The target is dihydrofolate reductase from Streptomyces.

Target sequence: MTFTATVFIGTSLDGCIARPDDDIEWLTSRGERAGDLGFFEFLGSVDAVVMGRNTYDKVIGFGEENWHYGDRHVGVLSTTLPEDTDPRVTVYRDMDSLVADLDERGIKHVYPDGGRLVQSFIGAGRVDAFIISVAPVLIGAGHRLFGELTEDVPLRLDSATDVGGGFAQLRYTVEK

Starting minibinder: MSFFPFDDEYWLKLLREFIAREAEKNGLDPTEALERIRSMDRREAMSYLDRIMRLLEELEKRR

Nothing here has been measured in a laboratory: every structure and every outcome is a computed prediction.

The first mutant combines p.Phe4Leu, p.Phe18Tyr, p.Arg42Ile and p.Leu49Tyr, and is predicted to improve binding. In the binder's third helix, Leu49 only grazes target Phe40, whereas Tyr49 lies against target Phe40 and Leu43 and hydrogen-bonds to the backbone of Phe40 and Gly44. Ile42 keeps the arginine's contacts with target Asn66 and His68 and adds a backbone hydrogen bond to Glu65. Leu4, in the N-terminal loop, shifts toward target Phe40, while Tyr18 keeps the same partners. Tyr49 is a plausible contributor, though no swap is isolated. This mutant becomes the parent.

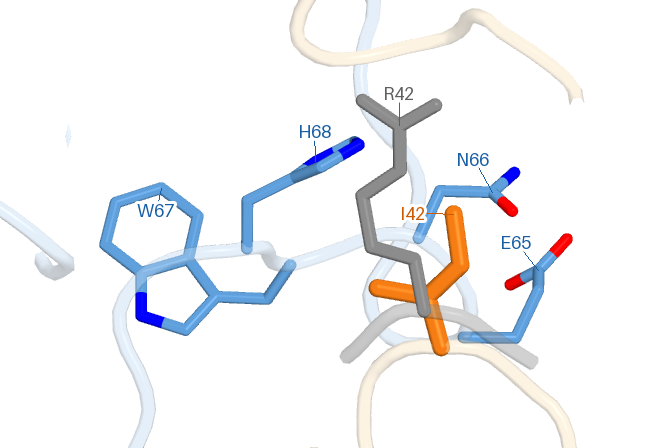
The p.Arg42Ile swap is shown by target Glu65, Asn66, Trp67 and His68, with the old side chain gray, the new one orange and target residues blue. Throughout, dashed lines are the polar contacts of just the one model drawn; a bond that most other predictions lack is treated as absent in the text.

Together, p.Phe3Met, p.Leu4Ile, p.Tyr18His and p.Tyr49Met are predicted to be harmful. Met49 still touches target Phe40, but it has no hydroxyl, and both backbone hydrogen bonds disappear along with the Leu43 contact. Met3 trades target Leu27 for Phe8 and Ile9, Ile4 loses target Phe40, and His18 keeps the tyrosine's partners. Losing the anchor at position 49 may explain part of the drop. The parent stays.

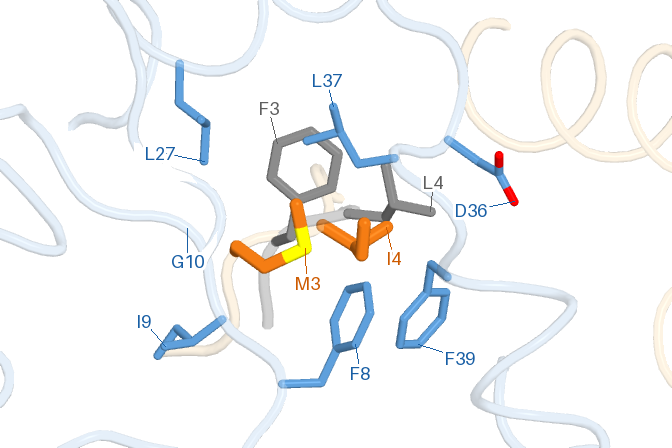
The swaps p.Phe3Met and p.Leu4Ile are drawn with target Phe8, Ile9, Gly10, Leu27, Leu37 and Phe39.

Two N-terminal swaps, p.Pro5Ala and p.Phe6Leu, are predicted to be helpful. Ala5 gives up the proline's contact with target Thr28, and Leu6 takes it over, leaving the phenylalanine's place against target Phe62, His68 and Tyr69. Binder Met1 gains backbone hydrogen bonds to target Gly10 and Ile17. Removing a rigid proline and a bulky ring may let the loop settle differently. Both swaps carry forward.

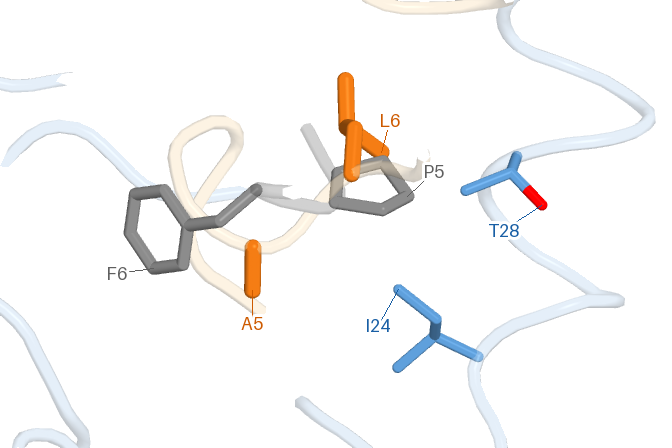
With the old binder laid onto the new pose, p.Phe6Leu and p.Pro5Ala appear near target Ile24 and Thr28.

The mutant carrying p.Leu6Met, p.Leu14His, p.Asp41Glu and p.Arg43Ile is predicted to impair binding severely. Glu41, in the loop before the third helix, has no steady hold on target Glu65. Ile43 loses both the backbone hydrogen bond to that residue and the contact with target Trp67. His14, in the first helix, adds target Glu32 to its neighbors Gly35 and Asp36, and Met6 stays on target Thr28. A looser grip around Glu65 is one possible cause. None of these swaps is kept.

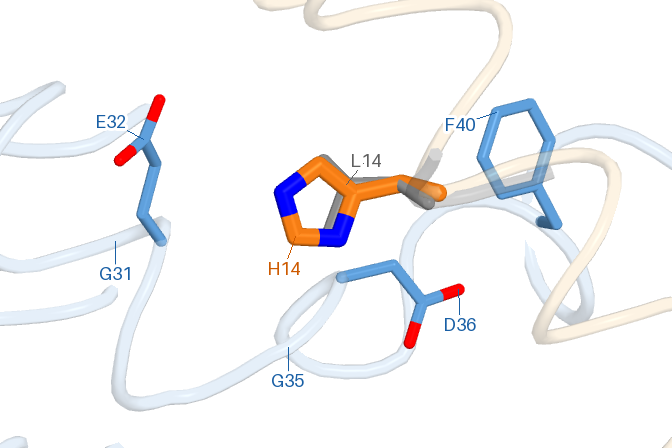
The p.Leu14His swap is shown among target Gly31, Glu32, Gly35, Asp36 and Phe40.

Binding is predicted to weaken with p.Ile42Val and p.Tyr49Ala. Val42 preserves the contacts with target Asn66 and His68, but Ala49 is too short to reach the target steadily. Binder Leu14, Met46 and Met53 pick up contacts on target Phe40 or Leu43, while binder Asp50 loses its hydrogen bond to the target Asp71 backbone. Extra nonpolar contact apparently cannot replace what the tyrosine supplies, and the parent is unchanged.

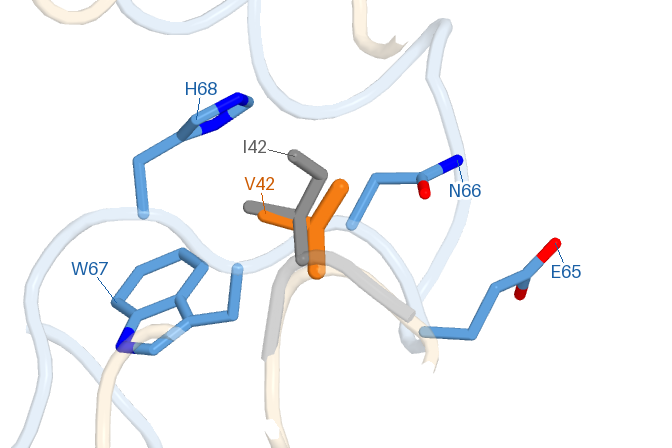
The p.Ile42Val swap sits beside target Glu65, Asn66, Trp67 and His68.

Pairing p.Met1Gln with p.Tyr49Arg is predicted to be very harmful. The mutant cannot be placed reliably on the target, so its contacts are unknown. In the parent, Met1 touches target Ile24 and Tyr49 covers target Phe40 and Leu43. A polar amide and a charged guanidinium may suit those greasy surfaces poorly, but their effects cannot be separated. Both are dropped.

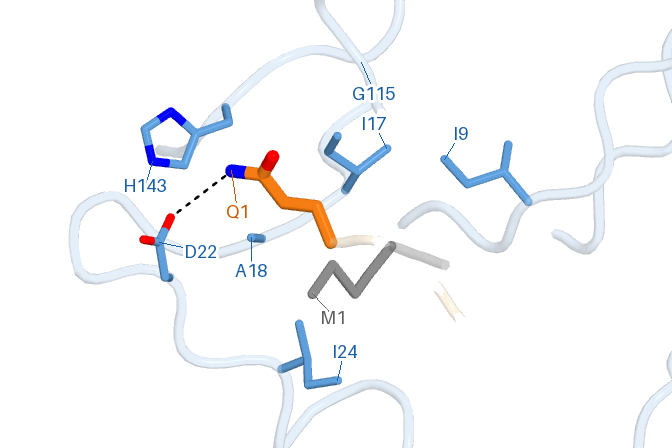
The p.Met1Gln swap is drawn with target Ile9, Ile17, Ala18, Asp22 and Ile24.

For p.Leu4Val, p.Leu6Ala, p.Ile42Phe and p.Asp50Arg, the prediction is a large loss of binding. This mutant also lacks a trustworthy pose. The swaps shorten two loop leucines, enlarge the residue facing target Asn66 and His68, and reverse the charge of binder Asp50. That aspartate sits near the like-charged target Asp71, but it forms a salt bridge with target Arg72, which an arginine would be expected to repel. The parent stands.

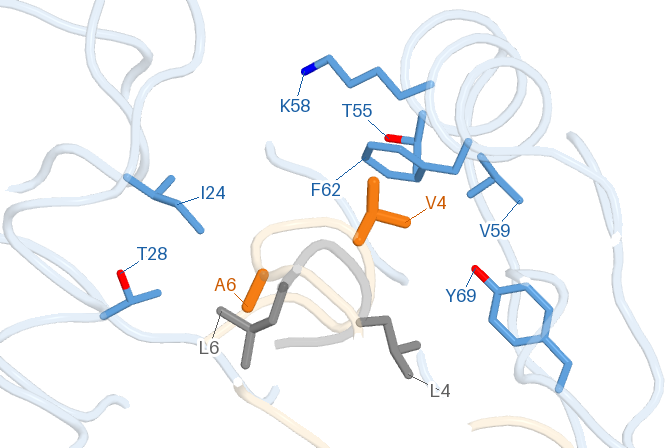
The swaps p.Leu4Val and p.Leu6Ala appear with target Ile24, Thr28, Val59, Phe62 and Tyr69.

Next, p.Trp11Phe and p.Asp41Asn are predicted to improve binding. Phe11, in the first helix, keeps a ring against target Phe40 and His68 while giving up Phe39. Asn41 touches target Glu65 as the aspartate does, but without a negative charge. Binder Leu4 and Met46 also gain contacts with target Leu43 and Gly70, respectively. Either a better ring fit or reduced repulsion could be responsible, and this mutant is the new parent.

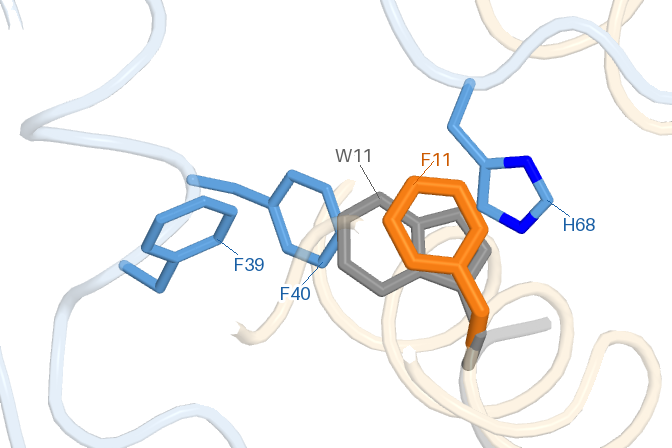
The p.Trp11Phe swap faces target Phe39, Phe40 and His68.

Introducing p.Phe3Arg and p.Phe11Gln is predicted to impair binding sharply. Phe3 rests against target Phe8, Asp36, Leu37 and Phe39, whereas Arg3 finds no steady partner. Gln11 hydrogen-bonds to target His68 but loses Phe40. One new polar bond seems poor compensation for taking two rings off largely hydrophobic surfaces, and neither swap is retained.

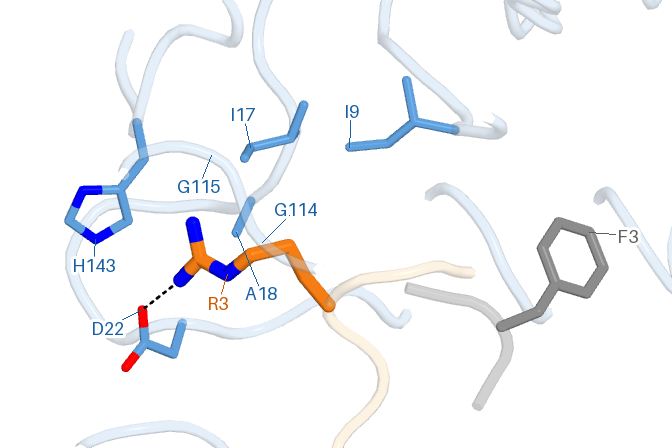
With the old binder laid onto the new pose, p.Phe3Arg is shown with target Ile9, Ile17, Asp22 and His143.

The combination of p.Ser2Met, p.Leu12Lys and p.Ser47Lys is predicted to be helpful. Met2 exchanges the serine's hydrogen bond to target Asp113 for contacts with target Leu27 and Thr28, and binder Met1 moves from target Ile24 and Leu27 to Lys58 and Phe62. In the third helix, Lys47 forms a salt bridge with target Asp71 where serine has no steady contact. Position 12 stays off the interface. The added packing and the charge pair are both plausible gains, and all three swaps enter the parent.

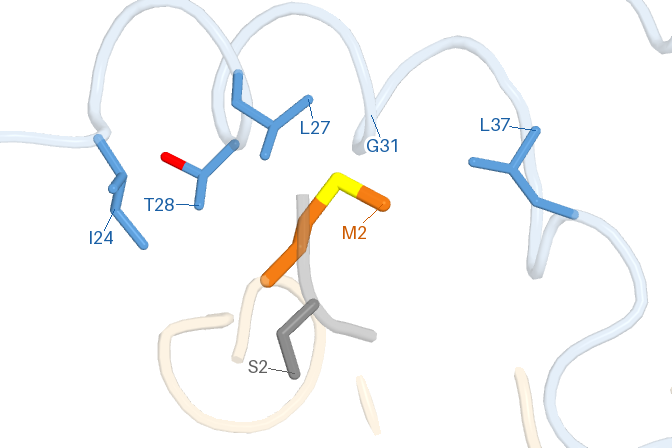
The p.Ser2Met swap appears near target Ile24, Leu27 and Thr28, with the old binder laid onto the new pose.

With p.Leu4Ala and p.Asn41Thr, predicted binding is about the same. Ala4 still reaches target Phe62 and His68, though no longer Tyr69, and Thr41 reproduces the asparagine's hydrogen bond to target Glu65. Binder Arg43 gains a salt bridge to Glu65, while binder Glu44 brings a like charge close to it. Position 4 appears not to need a large side chain here. The parent is kept.

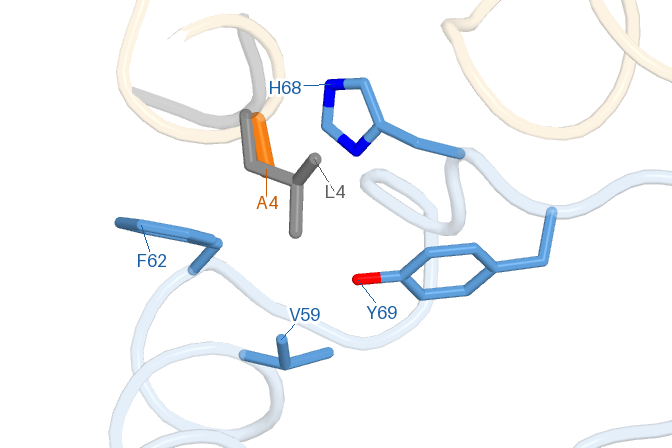
The p.Leu4Ala swap is shown by target Val59, Phe62, His68 and Tyr69.

The swaps p.Leu6Gly, p.Phe11Leu and p.Asn41Asp are predicted to do serious harm to binding. Gly6 loses the contact with target Glu32 and probably makes the loop floppier. Leu11 retains target Phe40 but not His68. Asp41 loses the hydrogen bond and steady contact with target Glu65, as might be expected of two carboxylates. Each could contribute, and all are discarded.

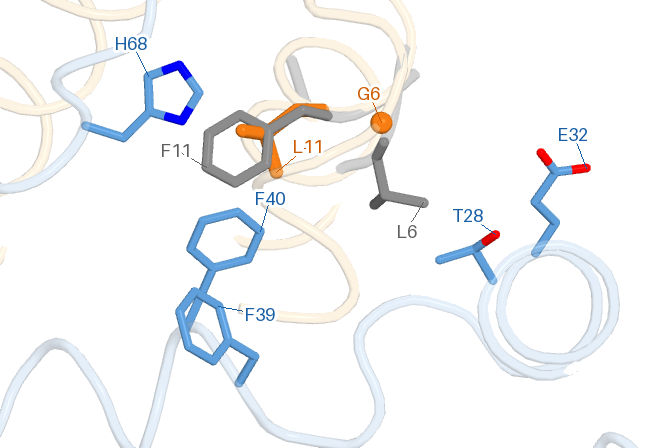
The swaps p.Phe11Leu and p.Leu6Gly are drawn with target Thr28, Glu32, Phe40 and His68.

A mutant with p.Phe3Tyr, p.Ile42Gln, p.Arg43Tyr and p.Lys47Val is predicted to impair binding. The pose shifts, and Tyr3 leaves target Asp36, Leu37 and Phe39 for Leu27 and Thr28. Binder positions 42 and 43 both lose their backbone hydrogen bonds to target Glu65. Tyr43 hydrogen-bonds to target Asp71 instead, while Val47 cannot make the lysine's salt bridge. With so much rearranged, no single cause stands out. The parent remains.

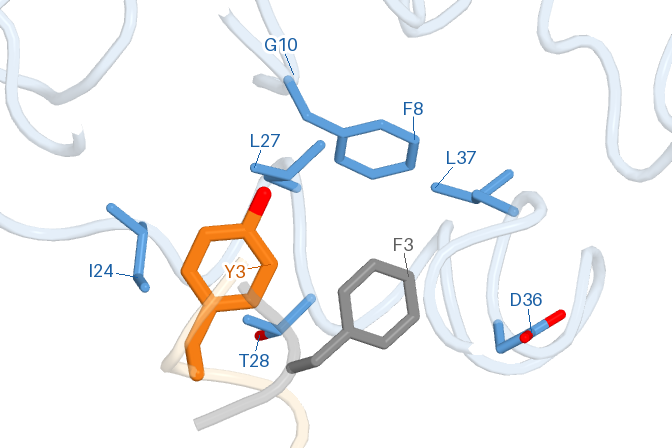
The p.Phe3Tyr swap is shown among target Leu27, Thr28, Asp36 and Leu37.

Combining p.Asn41Thr with p.Arg43Ala is predicted to be harmless, though no improvement. Thr41 touches target Glu65, this time without a hydrogen bond. Ala43 loses the arginine's contacts with target Glu64 and Trp67 but preserves the backbone hydrogen bond to Glu65. This suggests that the main chain at position 43 matters more than the long side chain. The parent is not replaced.

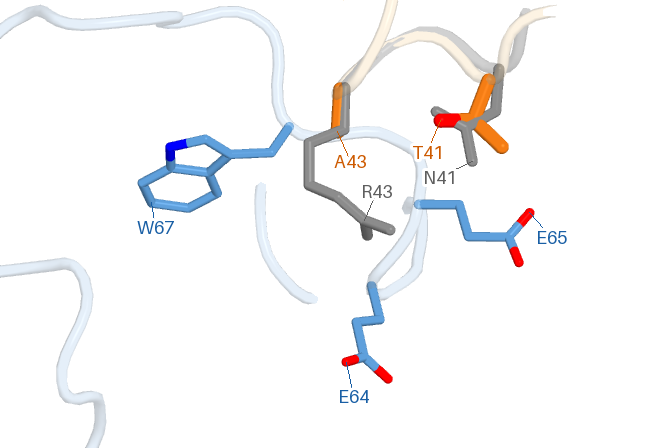
The swaps p.Arg43Ala and p.Asn41Thr sit by target Glu64, Glu65 and Trp67.

Predicted binding falls with p.Met1Ala, p.Phe3Leu, p.Ala5Gln and p.Phe11Val. Ala1 leaves target Thr55, Lys58 and Phe62 for Phe39 and Tyr111, Leu3 loses target Leu37, and Val11 only brushes target Phe40. New hydrogen bonds, including one from Gln5 to target Asp113, apparently do not make up for shrinking three hydrophobic side chains. These swaps are set aside.

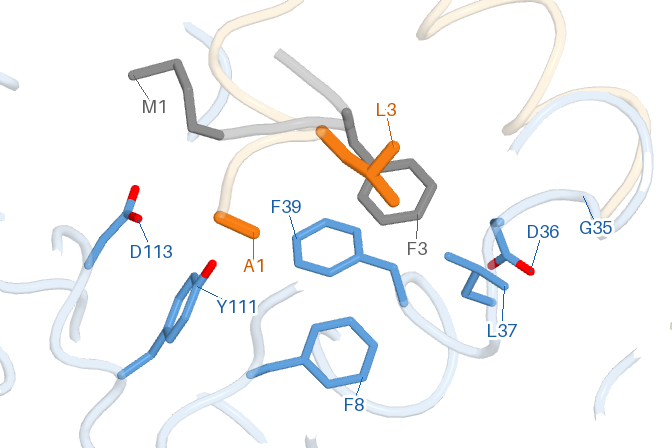
The swaps p.Met1Ala and p.Phe3Leu appear with target Asp36, Leu37, Phe39, Tyr111 and Asp113.

Together, p.Phe3Trp, p.Ala5Val, p.Ile42Tyr and p.Arg43Ala are predicted to be strongly harmful. Trp3 trades target Asp36 for Phe8, and Val5 settles against target Phe62 as binder Met1 loses Phe62 and Lys58. Tyr42 keeps target Asn66 and His68 but lacks the backbone hydrogen bond to Glu65. Since Ala43 is tolerated in an earlier mutant, suspicion falls on the three bulkier residues, although the contacts do not fully explain so large a drop. The parent stays.

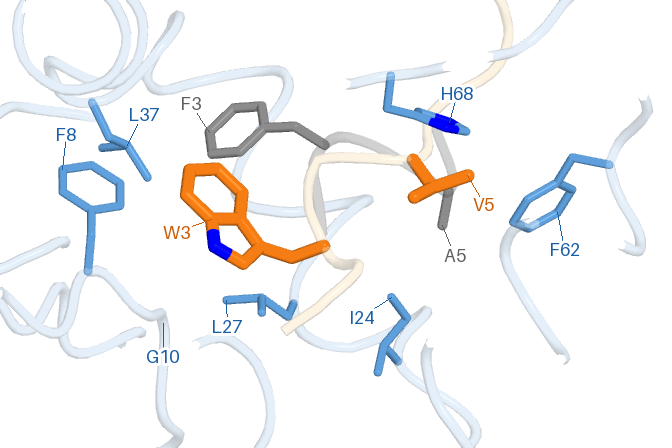
With the old binder laid onto the new pose, p.Phe3Trp and p.Ala5Val are shown with target Phe8, Leu37, Phe62 and His68.

The best design overall is the parent that gains p.Ser2Met, p.Leu12Lys and p.Ser47Lys. It also carries p.Phe4Leu, p.Pro5Ala, p.Phe6Leu, p.Trp11Phe, p.Phe18Tyr, p.Asp41Asn, p.Arg42Ile and p.Leu49Tyr. It is predicted to bind far better than the starting design, with a confidently modelled interface.

Final sequence: MMFLALDDEYFKKLLREYIAREAEKNGLDPTEALERIRSMNIREAMKYYDRIMRLLEELEKRR

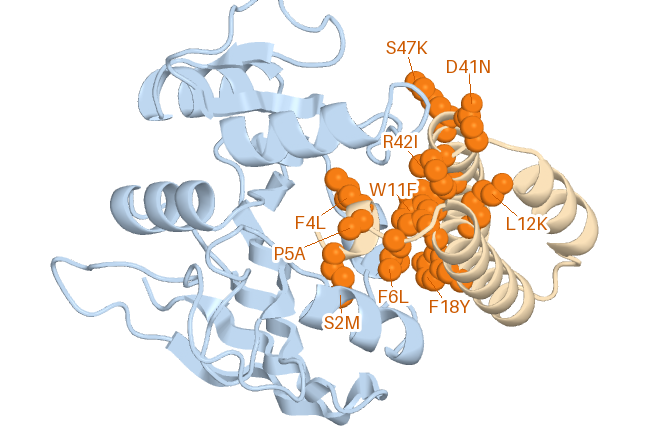
The whole final complex has the target pale blue, the binder pale orange and side chains that differ from the start as orange spheres.

Because every mutant combines swaps, the preferences at single positions are inferences. The predictions favor hydrophobic cover for target Phe40, supplied by binder Phe11, Leu15, Tyr18, Met46 and Tyr49. Position 11 fares best with phenylalanine, which also reaches target His68, and position 49 with tyrosine, which adds hydrogen bonds to the target backbone. In the binder's N-terminal loop, the predictions favor methionines at 1 and 2, leucine at 6, and phenylalanine at 3 against target Leu37 and Phe39. Position 4 tolerates alanine.

Near target Glu65, they favor a neutral polar residue at binder position 41, isoleucine at 42, and backbone hydrogen bonds from 42 and 43, where the arginine side chain appears dispensable. They also favor complementary charges, with binder Lys47 and Arg54 on target Asp71, binder Asp50 on target Arg72, and binder Arg21 on target Asp36. The changes to avoid, on these predictions, are replacing Phe3 or Tyr49, putting a nonaromatic residue at 11, an acid at 41 or a ring at 42, and reversing the charge at 50.